The target is a TonB protein from Pseudomonas, or one domain of it. TonB carries energy from the inner membrane to transporters in the outer membrane of Gram-negative bacteria.

Target sequence: MLAHLQKYKKYPPGAQRSGKEGMNRLRFVVDGEGNVLSYELEGRSGNADLDRATLEMIRKAQPLPKPPADLLKNGSVELVAPFVYNIDKRRR

Starting antibody Fv, heavy and light chains: VH: QVQLKQSGPGLVQPSQSLSITCTVSGFSLTSYIVHWVRQSPGKGLEWLGVIYNRGNTKYNTPFTSRLSINKDNSKSQVFFKMNSLQSNDTAIYYCARTIKFEPRVMAYWGQGTLVTVSA VL: DILLTQSPVILSVSPGERVSFSCRASQSVLDELHWYQQRTNGSPRLLIKYADELVDGIPSRFSGSGSGTDFTLSINSVESEDIADYYCQQVFSRPFTFGAGTKLELK

The predicted pose of the binder on its target:
């Protein structure tokens, strides 16, 4: 699941260029077929471009990998995941 | 061709129940999400709730105690039921289908059902 | 609940003119905002999703812009068939809310 989402996560170029870093948290609900039934930012990063990037990621990454059947509750699973935006610290 | 056809207009007495059937064609209810929205003079367009492709629901908080949305996938029908209607529930009620993989994008709408709650 | 304020209440324009509709949110909704057209006796028709994405089948004279709290719908050359009410909707957080609408009429 999370490895799949990382393929769609994009560091916004303007935020990267201006050194903006942060972490947001996404709450989302996934059904047994990998459809995202709902999503919302539970915690914002303090930067609107980073928050928009996370929302764009979840919209474009569908369908997600099917959740394991034992995690489904009434046909879905609710997940809360952090998405971290860091600039590579190896500059030397 | 995607269509959502709603049962006809209704006159409802105060404290009675409202039932609307949304019959769909051109898609399967197992693959798409249906929202319900009403439009009234007092509050304009108002989101009421959603039924997901697997049948689970979410309702707008003020309606949680009196709203029930169900469906029958084999009949291509979504059922909207609201109890305890009052005069301020007079509105046009819509069902709306989403775009695939877009749970918040209501792209296809029924024709609407005018519901009048008598005084 | 997130309040959406649309202005003006009524736009009166001549055919061929450019027109813009304003929608302001009581808090940031990022780009999670949609625009609808509703003709007399018609159902809402989705025009723009996610602030600026034109929906398939909608004429290219329609466009959207903005993010955060301030959003604009534009028609670059109004046609008679564009006479309608126009609504914005936020889908950033439940309950999803709509603006009160702007009526477009021809002079």
């Amino acid at each position: 699941m999370l490895a799949h989402l990382q393929k769609y996560k994009k560091y916004p170029p303007g935020a990267q260029r201006s050194g903006k870093e942060g972490m947001n948290r996404l709450r989302f609900v996934v059904d047994g077929e990998g459809n995202v039934l709902s999503y919302e930012l539970e915690g914002r990063s303090g930067n609107a471009d980073l928050d928009r990037a996370t929302l764009e990621m979840i919209r474009k990454a569908q369908p997600l990998p099917k959740p394991p059947a034992d995690l489904l509750k009434n046909g879905s699973v609710e997940l809360v995941a952090p998405f971290v935006y860091n600039i590579d610290k190896r500059r030397r | 061709q995607v269509q959502l056809k709603q049962s006809g207009p209704g006159l409802v007495q105060p404290s009675q129940s409202l039932s609307i059937t949304c019959t769909v064609s051109g898609f399967s209810l197992t693959s798409y999400i249906v929202h319900w929205v009403r439009q009234s003079p007092g509050k304009g367009l108002e989101w009421l709730g959603v039924i997901y492709n697997r049948g689970n629901t979410k309702y707008n908080t003020p309606f949680t105690s009196r709203l029930s949305i169900n469906k029958d996938n084999s009949k291509s029908q979504v059922f909207f039921k609201m109890n305890s209607l009052q005069s301020n529930d007079t509105a046009i009620y819509y069902c709306a289908r989403t775009i695939k993989f877009e749970p918040r994008v209501m792209a296809y709408w029924g024709q609407g059902t005018l519901v009048t709650v008598s005084a | 609940d997130i309040l959406l304020t649309q202005s003006p209440v009524i736009l009166s324009v001549s055919p061929g003119e450019r027109v813009s509709f304003s929608c302001r949110a009581s808090q940031s909704v990022l780009d999670e905002l949609h625009w609808y057209q509703q003709r007399t006796n018609g159902s809402p028709r989705l025009l723009i999703k996610y602030a600026d994405e034109l929906v398939d089948g909608i004429p290219s004279r329609f466009s959207g812009s903005g993010s955060g709290t301030d959003f604009t719908l534009s028609i670059n050359s109004v046609e008679s068939e564009d006479i309608a009410d126009y609504y914005c909707q936020q889908v950033f957080s439940r309950p999803f809310t709509f603006g009160a609408g702007t009526k477009l009429e021809l002079k």

Binder residues carry the prefix H: or L:, target residues carry none, and numbering runs sequentially along each chain shown. No binding was measured for any design described here; structures and outcomes alike were computed.

The site combined a strand surface (L37, Y39, E40, L41), a helical face (A48, D51, R52, L55, R59) and loops that included R44, Q62, P63 and N74. It therefore offered greasy patches among charged groups of both signs. In the modelled starting complex, the heavy chain covered L37, Y39 and the Q62–P63 loop, with H:N53 hydrogen-bonded to D31. The light chain lay over the helix, where L:L30 packed against A48, D51 and L55, and L:E32 formed a salt bridge with R59.

## Mutant 1: H:N53Y

The first mutation replaced H:N53, a small polar residue in CDR-H2 that hydrogen-bonded to D31, with tyrosine. It was expected to reduce affinity, so the starting design remained the best design so far. The model could not place Y53 reliably against the target. The bulkier aromatic side chain may have fitted poorly where asparagine had been accommodated.

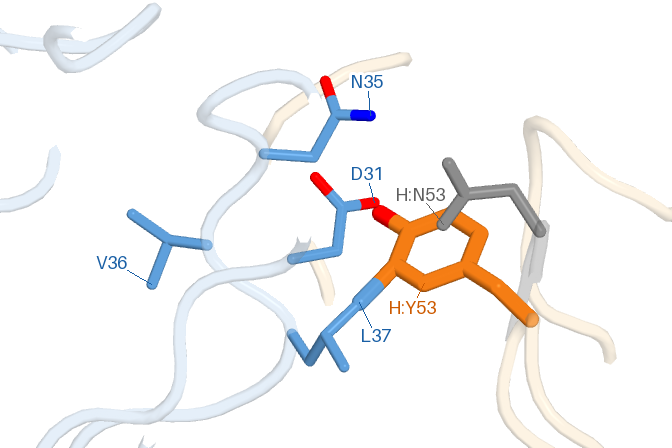
H:N53Y, with target residues D31, N35, V36 and L37. Throughout, dashed lines are the polar contacts of just the one model drawn; some don't hold up in repeat predictions, and the text doesn't count them.

## Mutant 2: H:N56M/H:F101N

Two heavy-chain positions changed together. H:N56, in CDR-H2, made only slight contact with L37. H:F101, in CDR-H3, packed against Q62 and P63 and hydrogen-bonded to Q62 through its backbone. The double mutant was predicted to diminish binding and was set aside. Neither new side chain was placed with confidence. Asparagine is smaller and more polar than phenylalanine, which may have weakened packing on the loop, but the pair does not show which mutation was responsible.

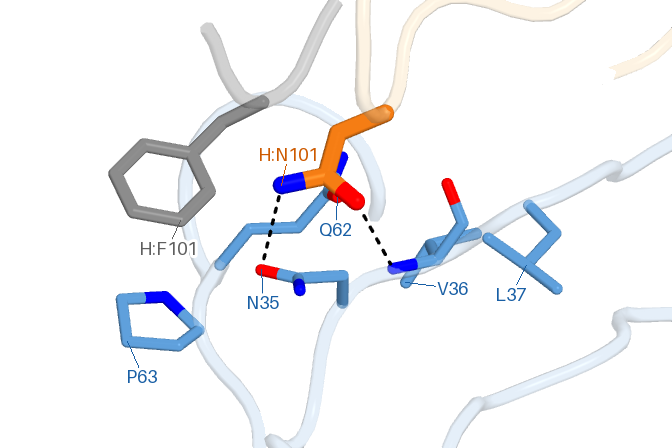
H:F101N, with target residues N35, V36, L37, Q62 and P63.

## Mutant 3: H:R104H

H:R104, also in CDR-H3, packed on Y39 and hydrogen-bonded to that residue's backbone. Changing it to histidine was predicted to boost binding, and the mutant became the best design so far. H104 still packed on Y39, but without the hydrogen bond, and L:D31 lost its salt bridge with R59. Contact between two aromatic rings may have suited this spot, although the lost polar contacts leave the gain only partly explained.

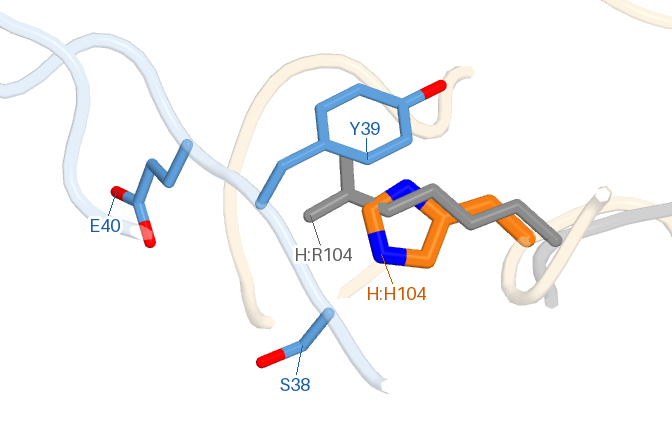
H:R104H, with target residues S38, Y39 and E40.

## Mutant 4: H:I33V/H:F101R

This mutant shortened H:I33, a CDR-H1 residue packed on L37, and replaced H:F101, still seated on Q62 and P63, with arginine. Together the mutations were expected to reduce affinity, and neither was kept. V33 had no lasting contact with the target. R101 kept the packing and the backbone hydrogen bond to Q62, and added packing and a hydrogen bond to N35. Elsewhere, H:N53 lost its hydrogen bond to D31, and L:E32 lost one to Y39. The shorter valine may have given up useful hydrophobic contact, but the two effects cannot be separated.

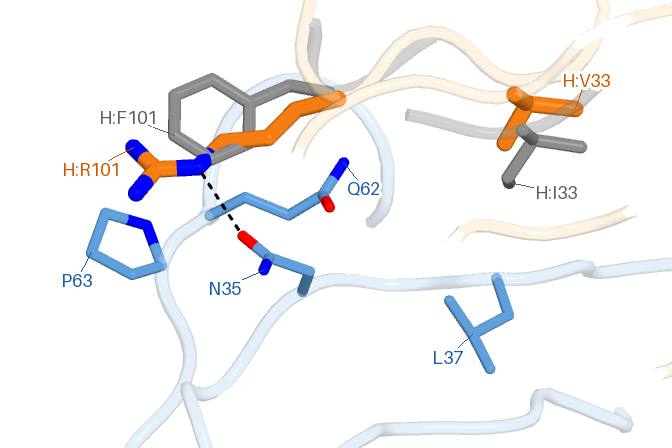
H:I33V and H:F101R, with target residues N35, L37, Q62 and P63.

## Mutant 5: L:F92I

In the best design so far, L:F92 of CDR-L3 packed on L41, R44 and L55. Its replacement by isoleucine was predicted to boost binding and was carried forward. I92 made only light contact with E40, R44 and L55, while the neighbouring L:S93 came to pack on E40. A smaller hydrophobic side chain may have fitted better here, though the thinner contacts do not themselves account for the improvement.

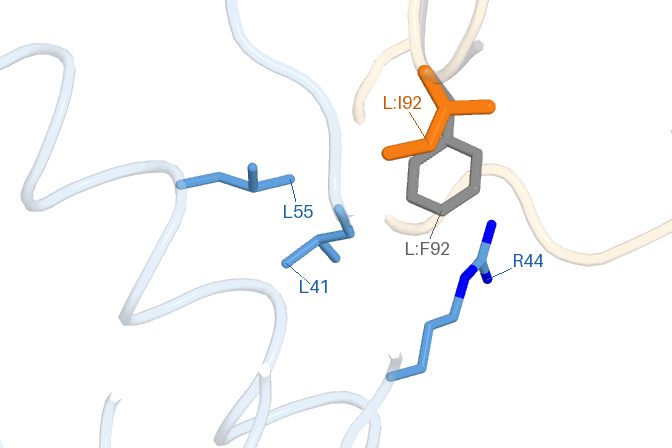
L:F92I, with target residues L41, R44 and L55.

## Mutant 6: L:S28Y/L:S93G

L:S28, in CDR-L1, hydrogen-bonded to R44 through its backbone, and L:S93, in CDR-L3, packed on E40. Changing them to tyrosine and glycine was predicted to diminish binding severely, so both serines stayed. Y28 retained the backbone hydrogen bond and added packing on A48, and L:D31 gained a salt bridge with R52. G93, which has no side chain, lost its hold on E40. That loss seems too small to explain so large a drop, and the pair does not assign the blame.

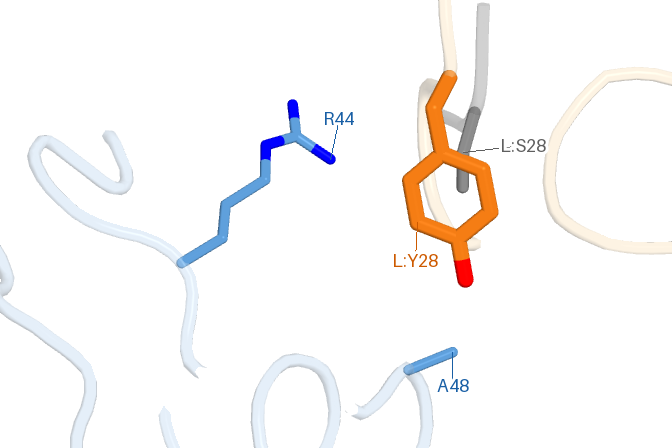
L:S28Y, with target residues R44 and A48.

## Mutant 7: L:S28Q/L:L30D

Here L:S28, with its backbone hydrogen bond to R44, became glutamine, and L:L30, which packed on A48 and D51, became aspartate. Affinity was expected to fall sharply, and the double mutant was not adopted. The model found no dependable placement for either new residue. Aspartate would have brought a negative charge towards D51 in place of a greasy side chain, a plausible cause, though the glutamine may also have contributed.

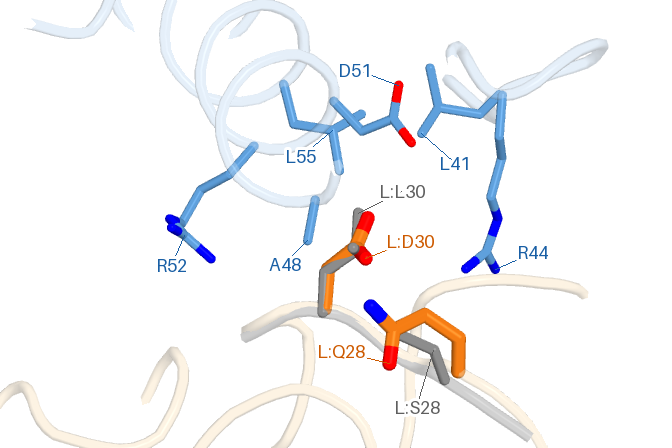
L:S28Q and L:L30D laid onto the earlier design's pose, with target residues L41, R44, A48, D51, R52 and L55.

## Mutant 8: H:F101G

This single mutation removed the side chain of H:F101, which packed on Q62 and P63, while leaving a backbone that could still bond to Q62. It was predicted to diminish binding, so phenylalanine was retained. The backbone hydrogen bond did survive, and L:D31 gained a salt bridge with R52, but the packing disappeared. The likely cost was the lost side-chain contact with the loop.

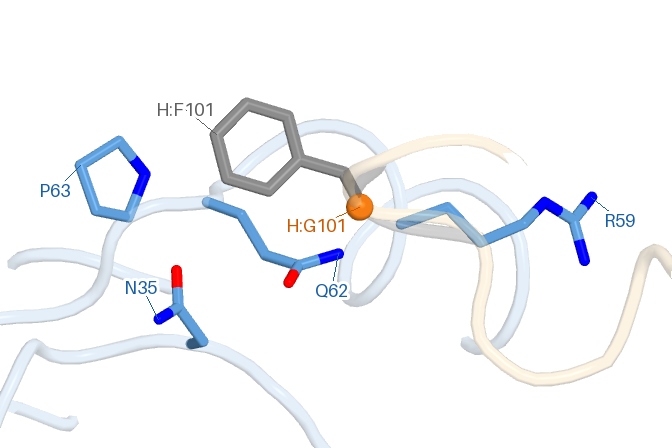
H:F101G, with target residues N35, R59, Q62 and P63.

## Mutant 9: L:D31S

L:D31, in CDR-L1, packed on R52 but also lay near E56, which carries the same negative charge. Mutation to serine was expected to enhance affinity, and the result became the best design so far. S31 packed on R52 and hydrogen-bonded to it, while L:E32 lost its hydrogen bond to Y39. Relief of the repulsion from E56 is a reasonable explanation.

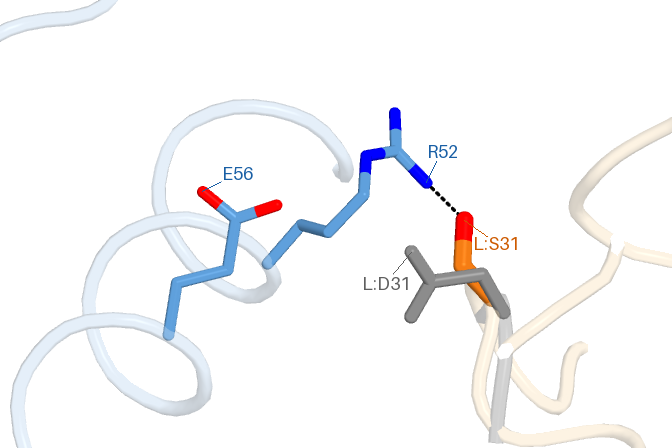
L:D31S, with target residues R52 and E56.

## Mutant 10: L:S31D/L:I92L

The next mutant returned aspartate to position 31, where serine packed on and hydrogen-bonded to R52, and changed L:I92, in light contact with E40, R44 and L55, to leucine. A large loss of affinity was expected, and S31 and I92 remained. D31 still packed on R52 but lacked the hydrogen bond. L92 made slight contact with R44 and L55, and L:R94 gained a salt bridge with E40. The restored negative charge may have hurt, but these modest changes do not explain the scale of the loss.

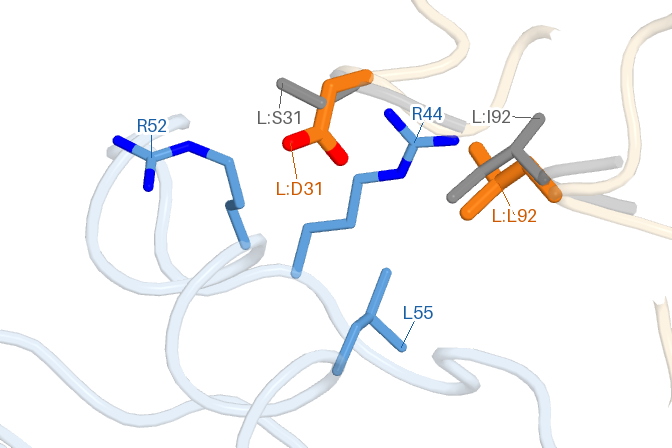
L:S31D and L:I92L, with target residues R44, R52 and L55.

## Mutant 11: H:R54G/L:R94E

Two arginines at the edges of the interface were replaced. H:R54, in CDR-H2, lightly touched D31, G32, E33 and G75; L:R94, in CDR-L3, did the same with S38 and E40. The pair was predicted to boost binding and was carried forward. G54 had no lasting contact and E94 only a slight one with E40, while H:N56 gained a hydrogen bond to the backbone of N74. That new bond may have helped. A glutamate beside E40 would not ordinarily be favorable, and the separate contributions remain unknown.

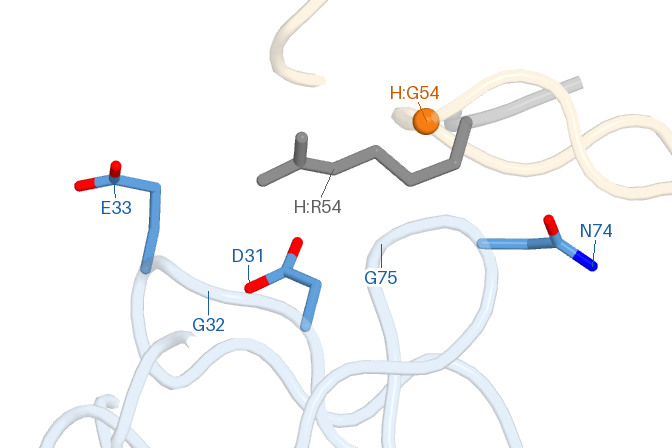
H:R54G, with target residues D31, G32, E33, N74 and G75.

## Mutant 12: H:N56T/L:L30E

H:N56 now packed on N74 and hydrogen-bonded to its backbone and to S76, while L:L30 packed on A48 and D51. Their replacement by threonine and glutamate was predicted to diminish binding greatly, and the best design so far stood. T56 only grazed N74. E30 formed a salt bridge with R44 and packed on D51 and L55, but its charge lay close to that of D51; L:S28 also gained a hydrogen bond to R44. Repulsion from D51 and the lost contacts of N56 could both have mattered.

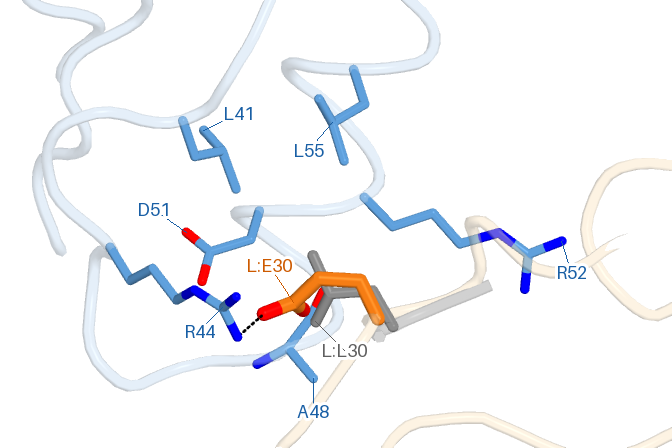
L:L30E, with target residues L41, R44, A48, D51, R52 and L55.

## Mutant 13: L:I92E

L:I92, lightly touching E40, R44 and L55, was changed to glutamate. The mutation was expected to reduce affinity and was dropped. E92 formed a salt bridge with R44, L:L30 gained packing on R52, and L:Y50 gained a hydrogen bond to Y39. These additions evidently did not compensate in the prediction, perhaps because a charged group suited the neighbourhood of L55 less well than a hydrophobic one.

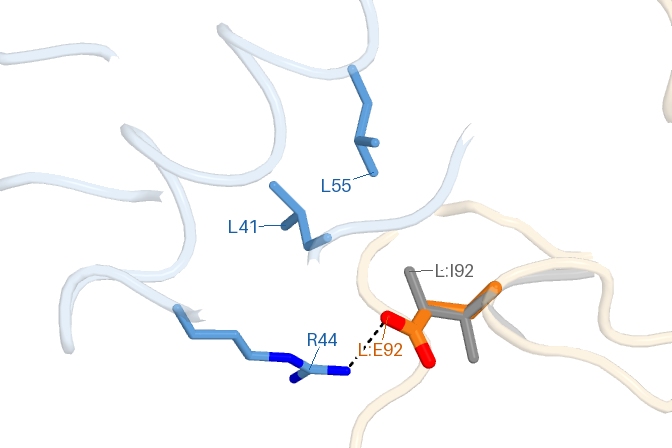
L:I92E, with target residues L41, R44 and L55.

## Mutant 14: L:Y50D

L:Y50, in CDR-L2, packed on R59. Substituting aspartate was predicted to diminish binding, and the tyrosine was kept. D50 made only slight contact with R59, and no salt bridge appeared despite the opposite charges. Lost aromatic packing offers one possible reason.

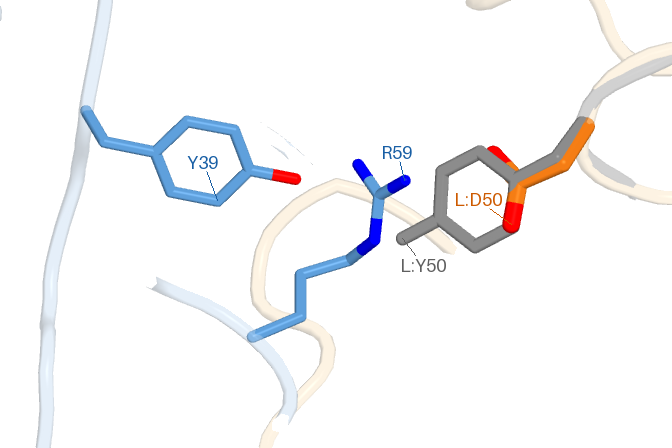
L:Y50D, with target residues Y39 and R59.

## Mutant 15: H:F101G

Glycine was placed at H:101 again, now in the improved background, where F101 still packed on Q62 and P63 and made its backbone hydrogen bond. Once more the mutation was expected to reduce affinity, and it was rejected. The backbone bond to Q62 persisted and L:L30 gained packing on R52, but the loop packing vanished and H:N53 lost its hydrogen bond to D31. Loss of side-chain contact again seems the likeliest cause.

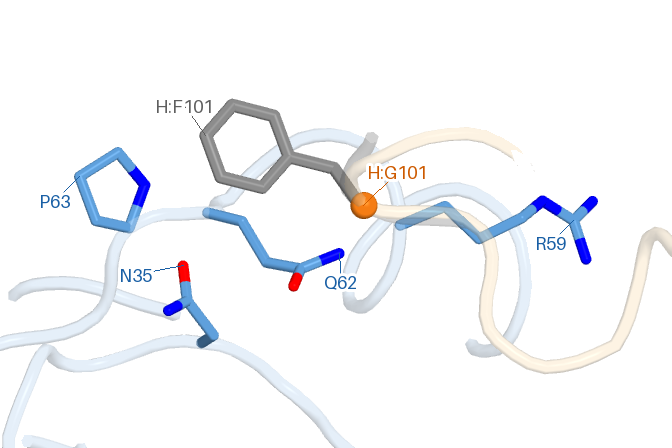
H:F101G in the later background, with target residues N35, R59, Q62 and P63.

## Mutant 16: H:F101K

Lysine then replaced the same phenylalanine, with its packing on Q62 and P63. Predicted affinity was essentially unchanged, and F101 stayed in the best design so far. K101 kept the backbone hydrogen bond, packed on Q62 and added a side-chain hydrogen bond to that residue's backbone, but no longer packed on P63. A long side chain with a polar end may thus have offset the lost hydrophobic contact.

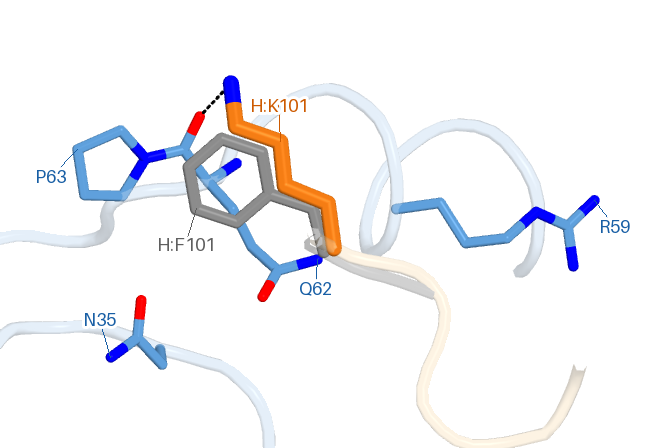
H:F101K, with target residues N35, R59, Q62 and P63.

## Mutant 17: L:Y50T

L:Y50, packed on R59, was changed to the smaller, uncharged threonine. Binding was predicted to stay about the same, so the tyrosine was left in place. T50 only brushed R59, much as D50 had. Reduced packing alone therefore cannot explain the poorer result with aspartate; its negative charge may have been the problem, although the contacts do not show how.

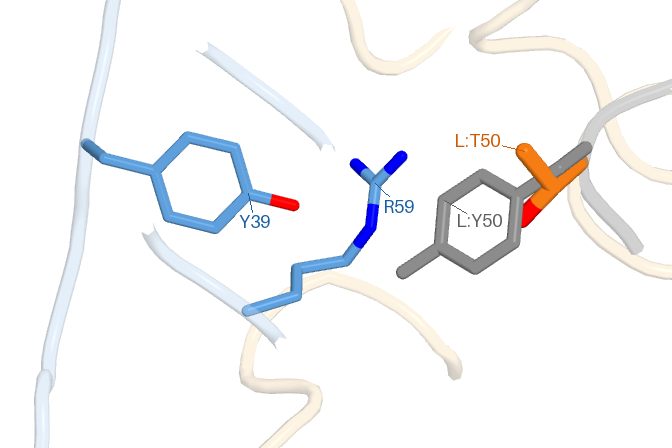
L:Y50T, with target residues Y39 and R59.

## Mutant 18: L:L30G

The last mutation stripped the side chain from L:L30, which packed on A48 and D51. It was expected to reduce affinity, and leucine was retained. G30 had no lasting contact with the target, though L:S31 gained a hydrogen bond to R52. The loss of hydrophobic packing on the helix probably outweighed that gain.

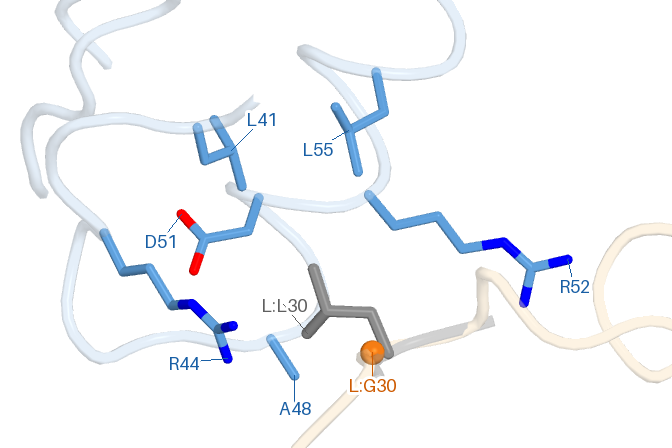
L:L30G, with target residues L41, R44, A48, D51, R52 and L55.

## The final design

The overall best was the design from mutant 11, which combined H:R54G, H:R104H, L:D31S, L:F92I and L:R94E. Its affinity was predicted to be far higher than that of the starting design, and its modelled interface was confident.

Final sequence: VH: QVQLKQSGPGLVQPSQSLSITCTVSGFSLTSYIVHWVRQSPGKGLEWLGVIYNGGNTKYNTPFTSRLSINKDNSKSQVFFKMNSLQSNDTAIYYCARTIKFEPHVMAYWGQGTLVTVSA VL: DILLTQSPVILSVSPGERVSFSCRASQSVLSELHWYQQRTNGSPRLLIKYADELVDGIPSRFSGSGSGTDFTLSINSVESEDIADYYCQQVISEPFTFGAGTKLELK

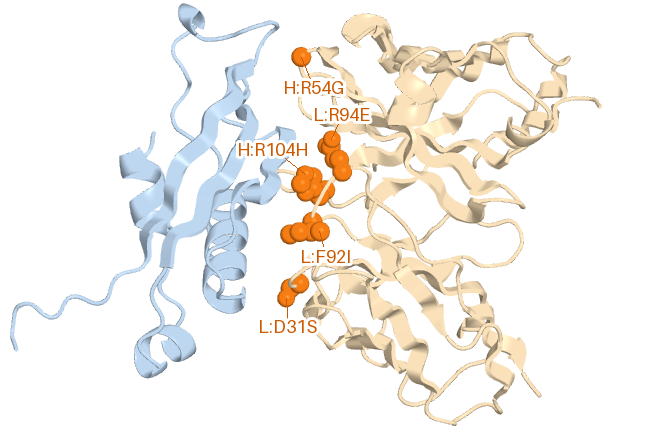
The whole final complex, with the target in pale blue, the binder in pale orange and the side chains that differ from the start as orange spheres.

## What this target wants from a binder

The predictions favored a hydrophobic side chain at L:30, against A48 and D51. Glycine there was worse on its own, and both acids appeared in mutants that fared far worse, although each came with a second mutation. At H:101, a side chain able to pack on the Q62–P63 loop was favored: phenylalanine and lysine were about equal, while glycine failed in both backgrounds.

Near Y39, histidine at H:104 was preferred to arginine. Near R52 and E56, serine at L:31 was preferred to aspartate. At L:92, isoleucine was better than phenylalanine or glutamate, whereas leucine was tried only alongside another change. L:50 tolerated tyrosine or threonine but not aspartate. Salt bridges that acidic residues at L:30 and L:92 formed with R44 did not rescue those mutants.

In CDR-H2, the small polar H:N53 should be kept facing D31. H:N56 also looked useful beside N74 and S76, but its replacements were tested only in pairs. The same doubt covers L:S28, L:S93 and H:I33, and the benefit of H:R54G/L:R94E belongs to the pair. H:Y52 and H:P103 on L37, and L:E32 with its salt bridge to R59, were never varied; their contacts alone argue for keeping them.

The main things to avoid, then, are negative charge near D51 or E56, and the loss of packing side chains over the helix and the Q62–P63 loop.